How can a binder cover exposed aromatic rings while also satisfying the charged side chains around them? That is the problem posed by a mostly helical site on a YpoC family protein from Bacillaceae.

The target sequence is: MDRKGNVASAFYHPLFFSENSIVERSELKEVKQVIQSTIFAYDMGVQSEEPWKKQSDYMPTMFQVWREQKDFIADLYKKREATYALDPMRHAIANFISALFWTNGVNVPRLTHLEEDLNKLTYKPINVYERLAFVMKKPFLYHSFIQLGELYQELERLYAKMLIVQKKQPH

The starting binder, a nanobody, is: QVQLVESGGGLVQVGGSLRLSCVVSGSIFVIYAMGWYRQAPGKRREMVADILSGGEKKYAGSVKGRFTISRDNAKKTSYLQMNNVKPEDTGVYYCRLIAGGRYWGQGTQVTVSS

Here is the predicted structure of the unmutated complex.
Amino acid sequence: MDRKGNVASAFYHPLFFSENSIVERSELKEVKQVIQSTIFAYDMGVQSEEPWKKQSDYMPTMFQVWREQKDFIADLYKKREATYALDPMRHAIANFISALFWTNGVNVPRLTHLEEDLNKLTYKPINVYERLAFVMKKPFLYHSFIQLGELYQELERLYAKMLIVQKKQPH
Amino acid sequence: QVQLVESGGGLVQVGGSLRLSCVVSGSIFVIYAMGWYRQAPGKRREMVADILSGGEKKYAGSVKGRFTISRDNAKKTSYLQMNNVKPEDTGVYYCRLIAGGRYWGQGTQVTVSS
Repeated sequence: MDRKGNVASAFYHPLFFSENSIVERSELKEVKQVIQSTIFAYDMGVQSEEPWKKQSDYMPTMFQVWREQKDFIADLYKKREATYALDPMRHAIANFISALFWTNGVNVPRLTHLEEDLNKLTYKPINVYERLAFVMKKPFLYHSFIQLGELYQELERLYAKMLIVQKKQPH
Repeated sequence: QVQLVESGGGLVQVGGSLRLSCVVSGSIFVIYAMGWYRQAPGKRREMVADILSGGEKKYAGSVKGRFTISRDNAKKTSYLQMNNVKPEDTGVYYCRLIAGGRYWGQGTQVTVSS
């Protein structure tokens, strides 16, 4: 992808990208800045780093950003500003997908065959595809926000479990 | 370390036009919504217009049909085109931002004279 690159068709999805989508290569370097500004930036190669190979450098920040977004989205619903929730939900869903694959040591290869690719993952929430598909189809619903929070919480527990397994069996 | 800089305020005659701009700078990485509020002397700050990142717009009833909000995502800028201004449009206009938090600019004065 160049300075003003088209998104590869592998990442087309009604919630995230279309054939007309453009993603600029960013000069941002910090993980938090990147994941707040550009969905799938690492997975699409907009950023050269490979978080799935260095999970401890990236995963805590992914969960921190979610906690901040969760509080903000909850406040939007509390103050009857639900119309503003779609965009932060879109970003949070995209970051969840990235975090899910990275927990398993792989990047997001595509969004066009998500069920097939999720079935291959070892560390995943139970029924993750069905739950994620609902959230992605109706991201504006309060119930989708609650479900996404449960998915993030479950993933964080799975990540912590994975770290314990890795500690006991260092390469 | 987020800064919102409004510009374009000033004196305008009744029935005239004015264009306000708000440029966002600093450590801000995604902008979900941009908007304009105003505050007349002795009154509460009120919403004038909002625009979401996808371009969806919302207006206060008092300005609908006269004001137009737009945004340039690449420049992190919002615009408020004020047409057919009335004396009641006089006030301080504030840029507002929804971007993982709520942010305000310093305000720019608009004065409608007869």

Numbering runs sequentially along each chain and follows no antibody scheme. The binder's three binding loops are CDR1, CDR2 and CDR3, and each step mutates the best design so far, the incumbent. Every verdict on binding is computed from predicted structures, and nothing is measured.

Does threonine in place of Ile98, in CDR3, make a better or a worse binder? A far worse one, by prediction. Ile98 rests against the target's Phe72, and with threonine no reliable binding arrangement emerges. A smaller, polar side chain probably covers that ring poorly.

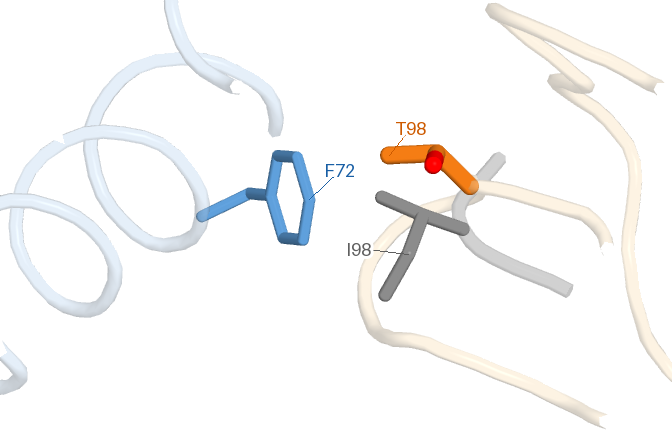
Threonine in place of Ile98 near target Phe72, with the old side chain gray, the new one orange and the target blue. Each close-up shows one of several predicted models, with close polar atoms joined by dashes; the text counts only contacts that most of the models share.

Does serine in place of Phe29, in CDR1, favour or disfavour binding? It strongly disfavours predicted binding in this design. Phe29 lies against the target's Leu28 and Gln33, and the serine variant cannot be placed with confidence. The starting design may depend on that packing.

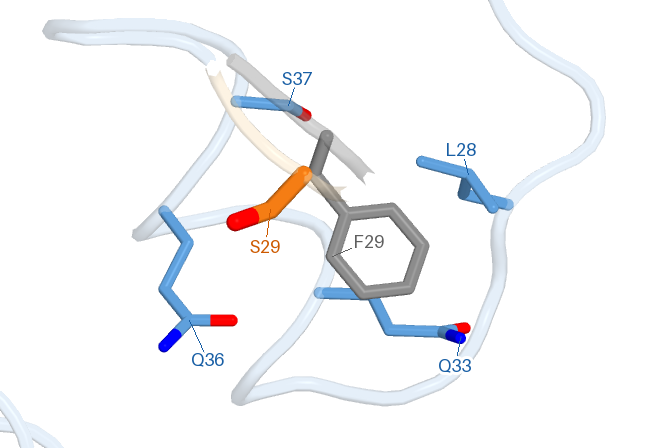
Serine in place of Phe29, with target Leu28, Gln33, Gln36 and Ser37.

Would glutamate in place of Asp50, in CDR2, be preferred over the incumbent? No, the incumbent is predicted to bind far better. Asp50 both touches and hydrogen-bonds to the target's Tyr84. Glutamate keeps the charge yet leaves the complex uncertain, suggesting that one extra methylene misplaces the carboxylate.

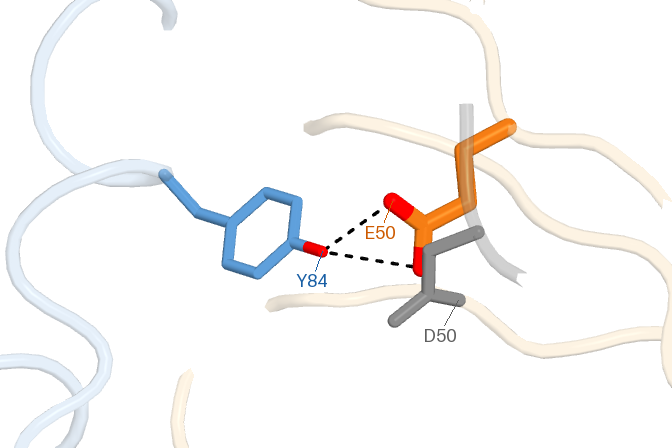
Glutamate in place of Asp50, with target Tyr84.

Is the binder better or worse with isoleucine in place of Ser53, in CDR2? Much worse, as modelled. Ser53 hydrogen-bonds to the target's Asp87, whereas the variant finds no convincing fit. A branched hydrocarbon may crowd that carboxylate while offering it no polar partner.

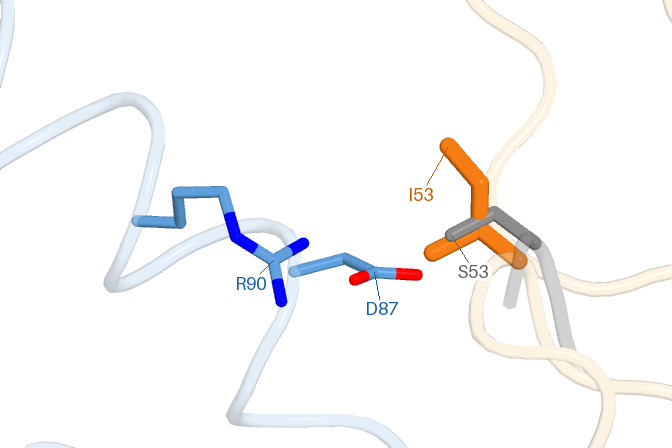
Isoleucine in place of Ser53, overlaid on the earlier design's pose, with target Asp87 and Arg90.

Do proline in place of Lys58, in CDR2, and serine in place of Arg96, in CDR3, favour or disfavour binding? They heavily disfavour it in the prediction. Lys58 has no consistent partner here, while Arg96 forms a salt bridge with the target's Glu81. The variant has no clear placement, which could reflect the missing bridge, a backbone strained by proline, or both.

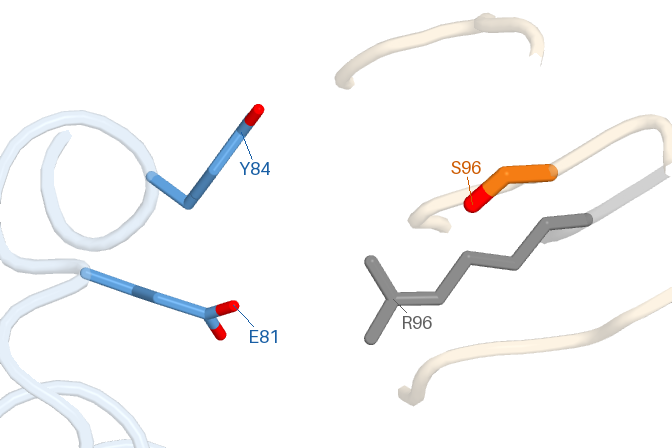
Serine in place of Arg96, with target Glu81 and Tyr84.

Would leucine in place of Ile98 be preferred for engaging the target? Yes, it is predicted to bind better, and it becomes the incumbent. Leucine keeps the contact with the target's Phe72 and also reaches Tyr84. Moving the branch one carbon outward apparently lets the same hydrophobic bulk meet both rings.

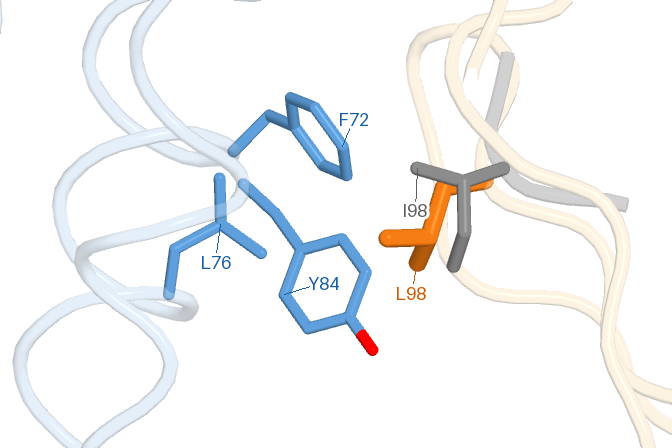
Leucine in place of Ile98, with target Phe72, Leu76 and Tyr84.

Do leucine in place of Asp50 and phenylalanine in place of Lys58 make a better or a worse binder? A far worse one is predicted. In the incumbent, Asp50 hydrogen-bonds to the target's Tyr84, and Lys58 now does so to its Thr83. Neither new side chain can form such a bond, which may explain the lack of a dependable fit, though their effects cannot be separated.

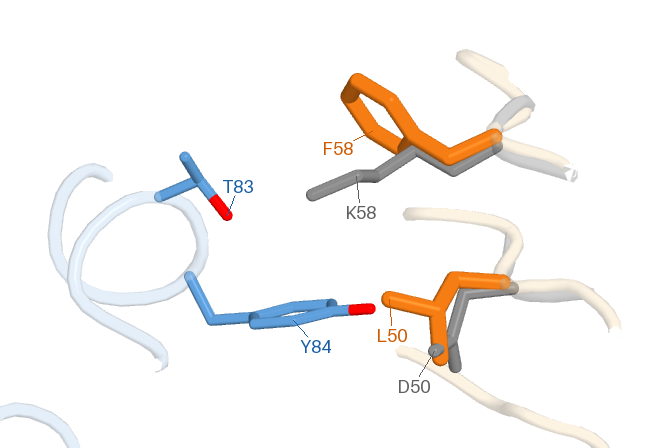
Leucine in place of Asp50 and phenylalanine in place of Lys58, overlaid on the earlier pose, with target Thr83 and Tyr84.

Does lysine in place of Arg102, in CDR3, help or hinder binding? It greatly hinders computed binding. Arg102 forms salt bridges with the target's Asp75 and Glu81, despite the like charge of its Lys79 nearby. Lysine leaves the placement unresolved, probably because its single amino group cannot span two acids as arginine's broad guanidinium does.

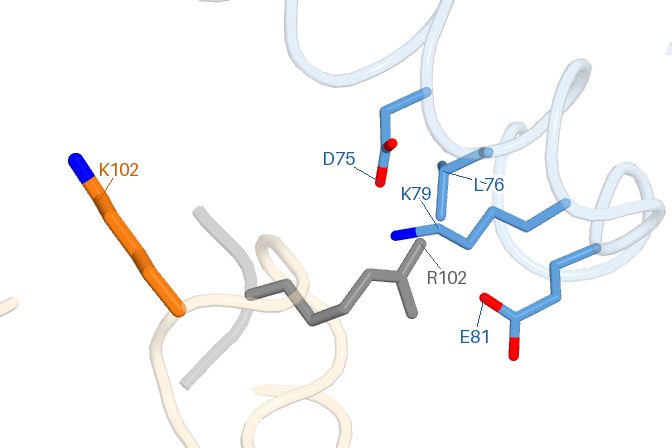
Lysine in place of Arg102, overlaid on the earlier pose, with target Asp75, Lys79 and Glu81.

Would serine in place of Phe29 be preferred over the incumbent that carries Leu98? Yes, it is expected to bind better, and it is kept. Phenylalanine's contacts with the target's Leu28 and Gln33 give way to packing and a hydrogen bond with its Gln36. This same mutation fares far worse alongside Ile98, so perhaps Leu98 secures the interface enough for CDR1 to change partners.

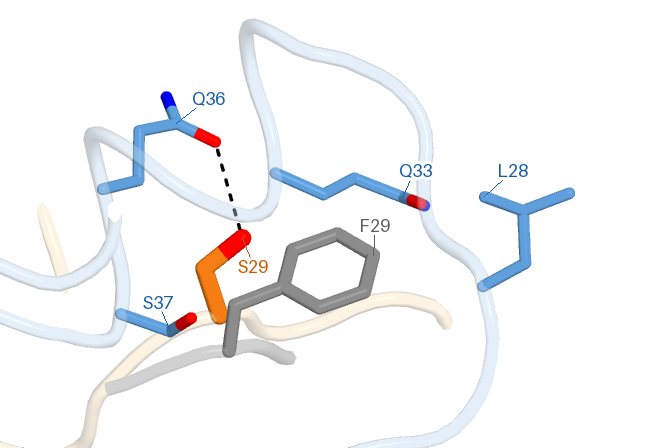
Serine in place of Phe29, with target Leu28, Gln33, Gln36 and Ser37.

Is the binder better or worse with alanine in place of Gly100, in CDR3? Worse, by prediction. Both residues only graze the target's Phe72, so the contacts do not explain the result. The loop may need a backbone shape that glycine adopts more easily.

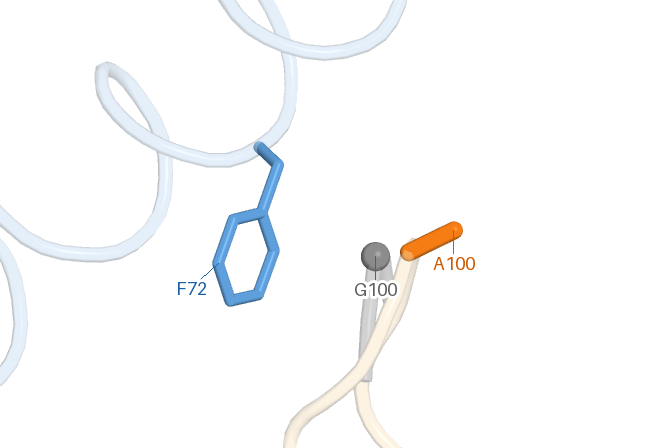
Alanine in place of Gly100, with target Phe72.

Does aspartate in place of Ser53 favour or disfavour binding? Neither; predicted binding is comparable, and serine stays. The hydrogen bond to the target's Asp87 is replaced by two neighbouring negative charges, and the contacts do not show why this is tolerated. Given the isoleucine result, being small and polar may matter more here than the bond itself.

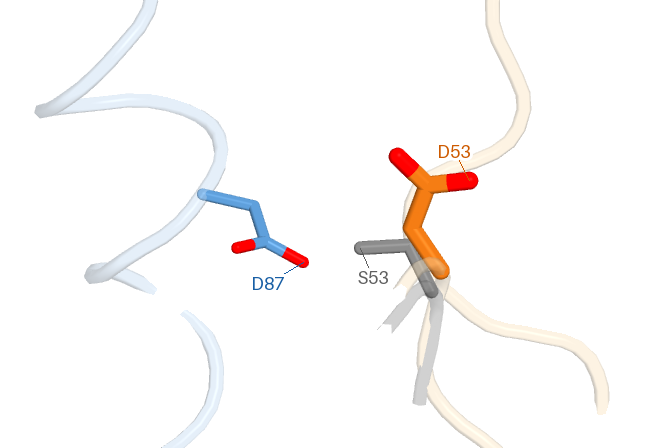
Aspartate in place of Ser53, with target Asp87.

Would a variant with tryptophan in place of Tyr32, in CDR1, and lysine in place of Gly101, in CDR3, be preferred? Yes, it binds better as modelled, and both mutations are carried forward. Tryptophan gives up tyrosine's hydrogen bond to the target's Gln69, keeps its packing against Phe72, Asp87 and Pro88, and adds His91. Lys101, like glycine, only brushes the target's Phe72. Elsewhere, binder Val30 gains contact with target Ser37, and binder Lys58 with target Tyr84. The larger ring is a plausible contributor, but neither mutation is tested alone.

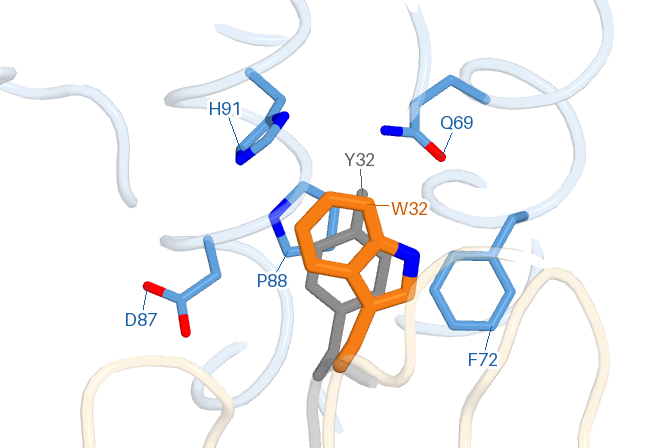
Tryptophan in place of Tyr32, with target Gln69, Phe72, Asp87, Pro88 and His91.

Do phenylalanine in place of Trp32 and tryptophan in place of Asp50 make a better or a worse binder? A much worse one, with no trustworthy predicted complex. The smaller ring at position 32 may cover less of the target around Pro88 and His91, while bulk at position 50 may crowd the target's Tyr84 and remove aspartate's hydrogen bond. Either could be responsible.

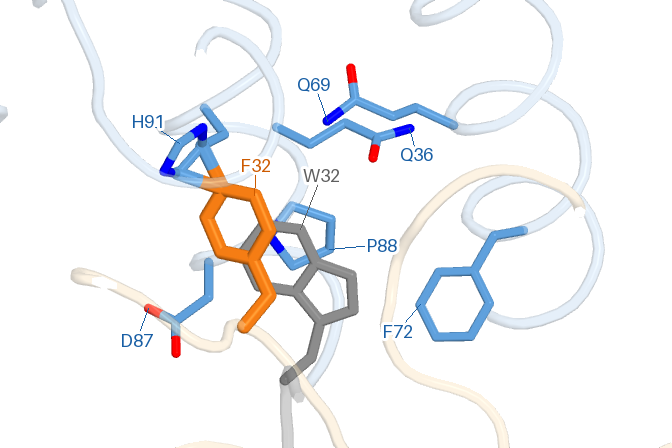
Phenylalanine in place of Trp32, with target Phe72, Asp87, Pro88 and His91.

Does histidine in place of Gly54, in CDR2, help or hinder binding? It does neither in the prediction, so glycine remains. The backbone hydrogen bond to the target's Asp87 persists, and histidine adds packing and a side-chain hydrogen bond to the same residue. The cost of ordering histidine and stripping away its water may cancel those gains.

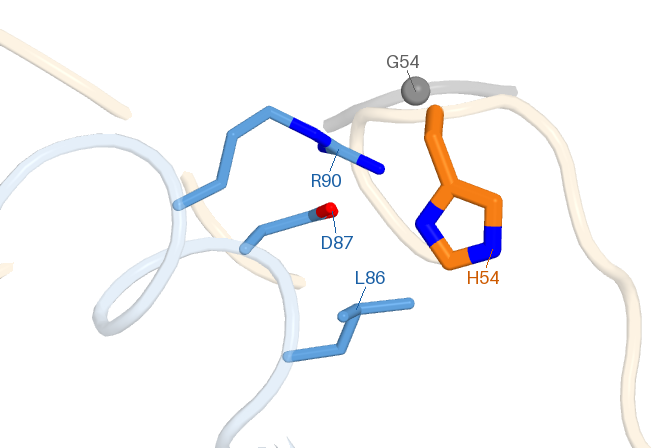
Histidine in place of Gly54, with target Leu86, Asp87 and Arg90.

Would tyrosine in place of Leu52, in CDR2, together with lysine in place of Arg102 be preferred? No, the incumbent is expected to bind far better. Leu52 sits against the target's Tyr84 and Arg102 bridges its Asp75 and Glu81, but the variant settles into no credible arrangement. Lys102 is very damaging alone in an earlier step, so little can be concluded about tyrosine.

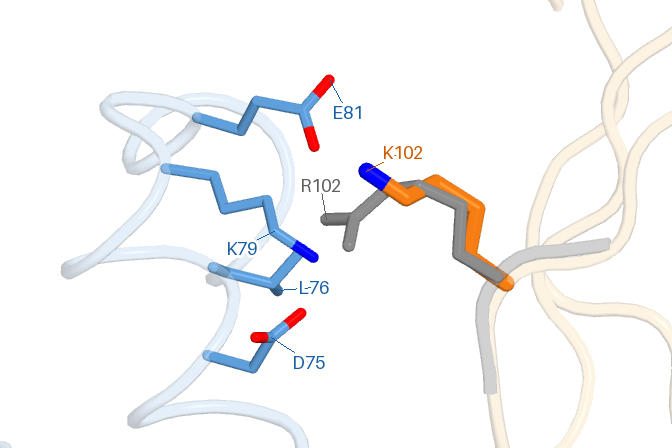
Lysine in place of Arg102, overlaid on the earlier pose, with target Asp75, Lys79 and Glu81.

Is the binder better or worse with asparagine in place of Arg96? Worse, as computed. The salt bridge to the target's Glu81 disappears, and asparagine finds no lasting partner. Binder Leu98 gains contact with target Leu76, but Val30 loses target Ser37, and Arg102 parts from both target Asp75 and the like-charged Lys79. Arg96 thus seems to help position the wider interface.

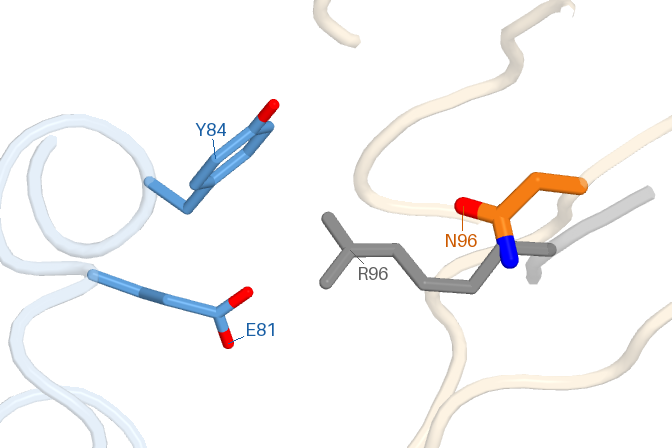
Asparagine in place of Arg96, with target Glu81 and Tyr84.

Does tyrosine in place of Asp50 favour or disfavour binding? It sharply disfavours predicted binding. Aspartate's packing and hydrogen bond with the target's Tyr84 give way to an ill-defined complex. As with glutamate, hydrogen-bonding ability is not enough, which suggests that this position needs a short acidic side chain.

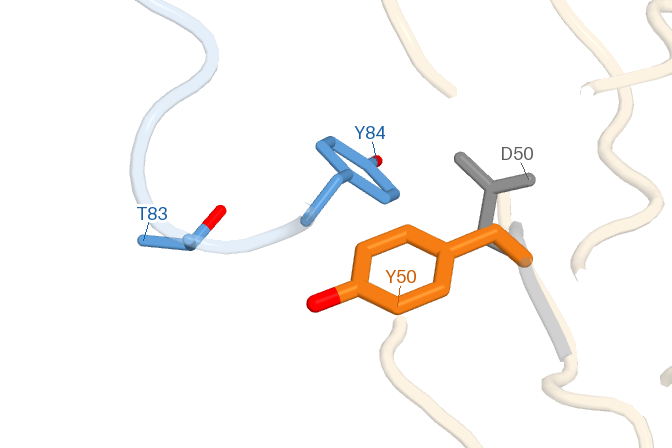
Tyrosine in place of Asp50, overlaid on the earlier pose, with target Thr83 and Tyr84.

The best design overall has serine in place of Phe29, tryptophan in place of Tyr32, leucine in place of Ile98 and lysine in place of Gly101. It is predicted to bind far better than the starting nanobody, although confidence in its modelled interface is only moderate.

Its sequence is: QVQLVESGGGLVQVGGSLRLSCVVSGSISVIWAMGWYRQAPGKRREMVADILSGGEKKYAGSVKGRFTISRDNAKKTSYLQMNNVKPEDTGVYYCRLLAGKRYWGQGTQVTVSS

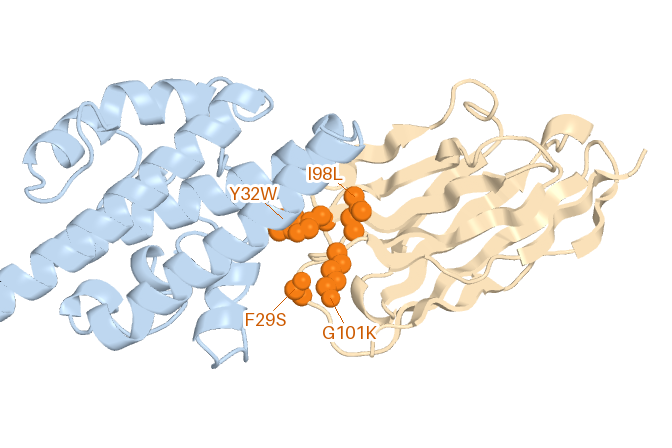
The whole final complex, with the target pale blue, the binder pale orange and the side chains that differ from the start as orange spheres.

The predictions favour a binder that covers the target's Phe72 and Tyr84 and pairs with the acids around them. Leucine at binder position 98 reaches both rings, while Ala33, Leu52, Lys58 and a hydrogen-bonding Asp50 surround the tyrosine. Arginines suit positions 96 and 102, the first meeting target Glu81 and the second both Glu81 and Asp75. Tryptophan at 32, favoured together with Lys101, extends across the target from Phe72 to His91. A small polar residue suits position 53, beside target Asp87, and serine suits position 29, beside target Gln36, once Leu98 is present.

The predictions argue against replacing Asp50 or either arginine, even where the charge is kept, and against threonine at 98, isoleucine at 53 and alanine at 100. At this site, a side chain's length and shape appear to count as much as its chemical class.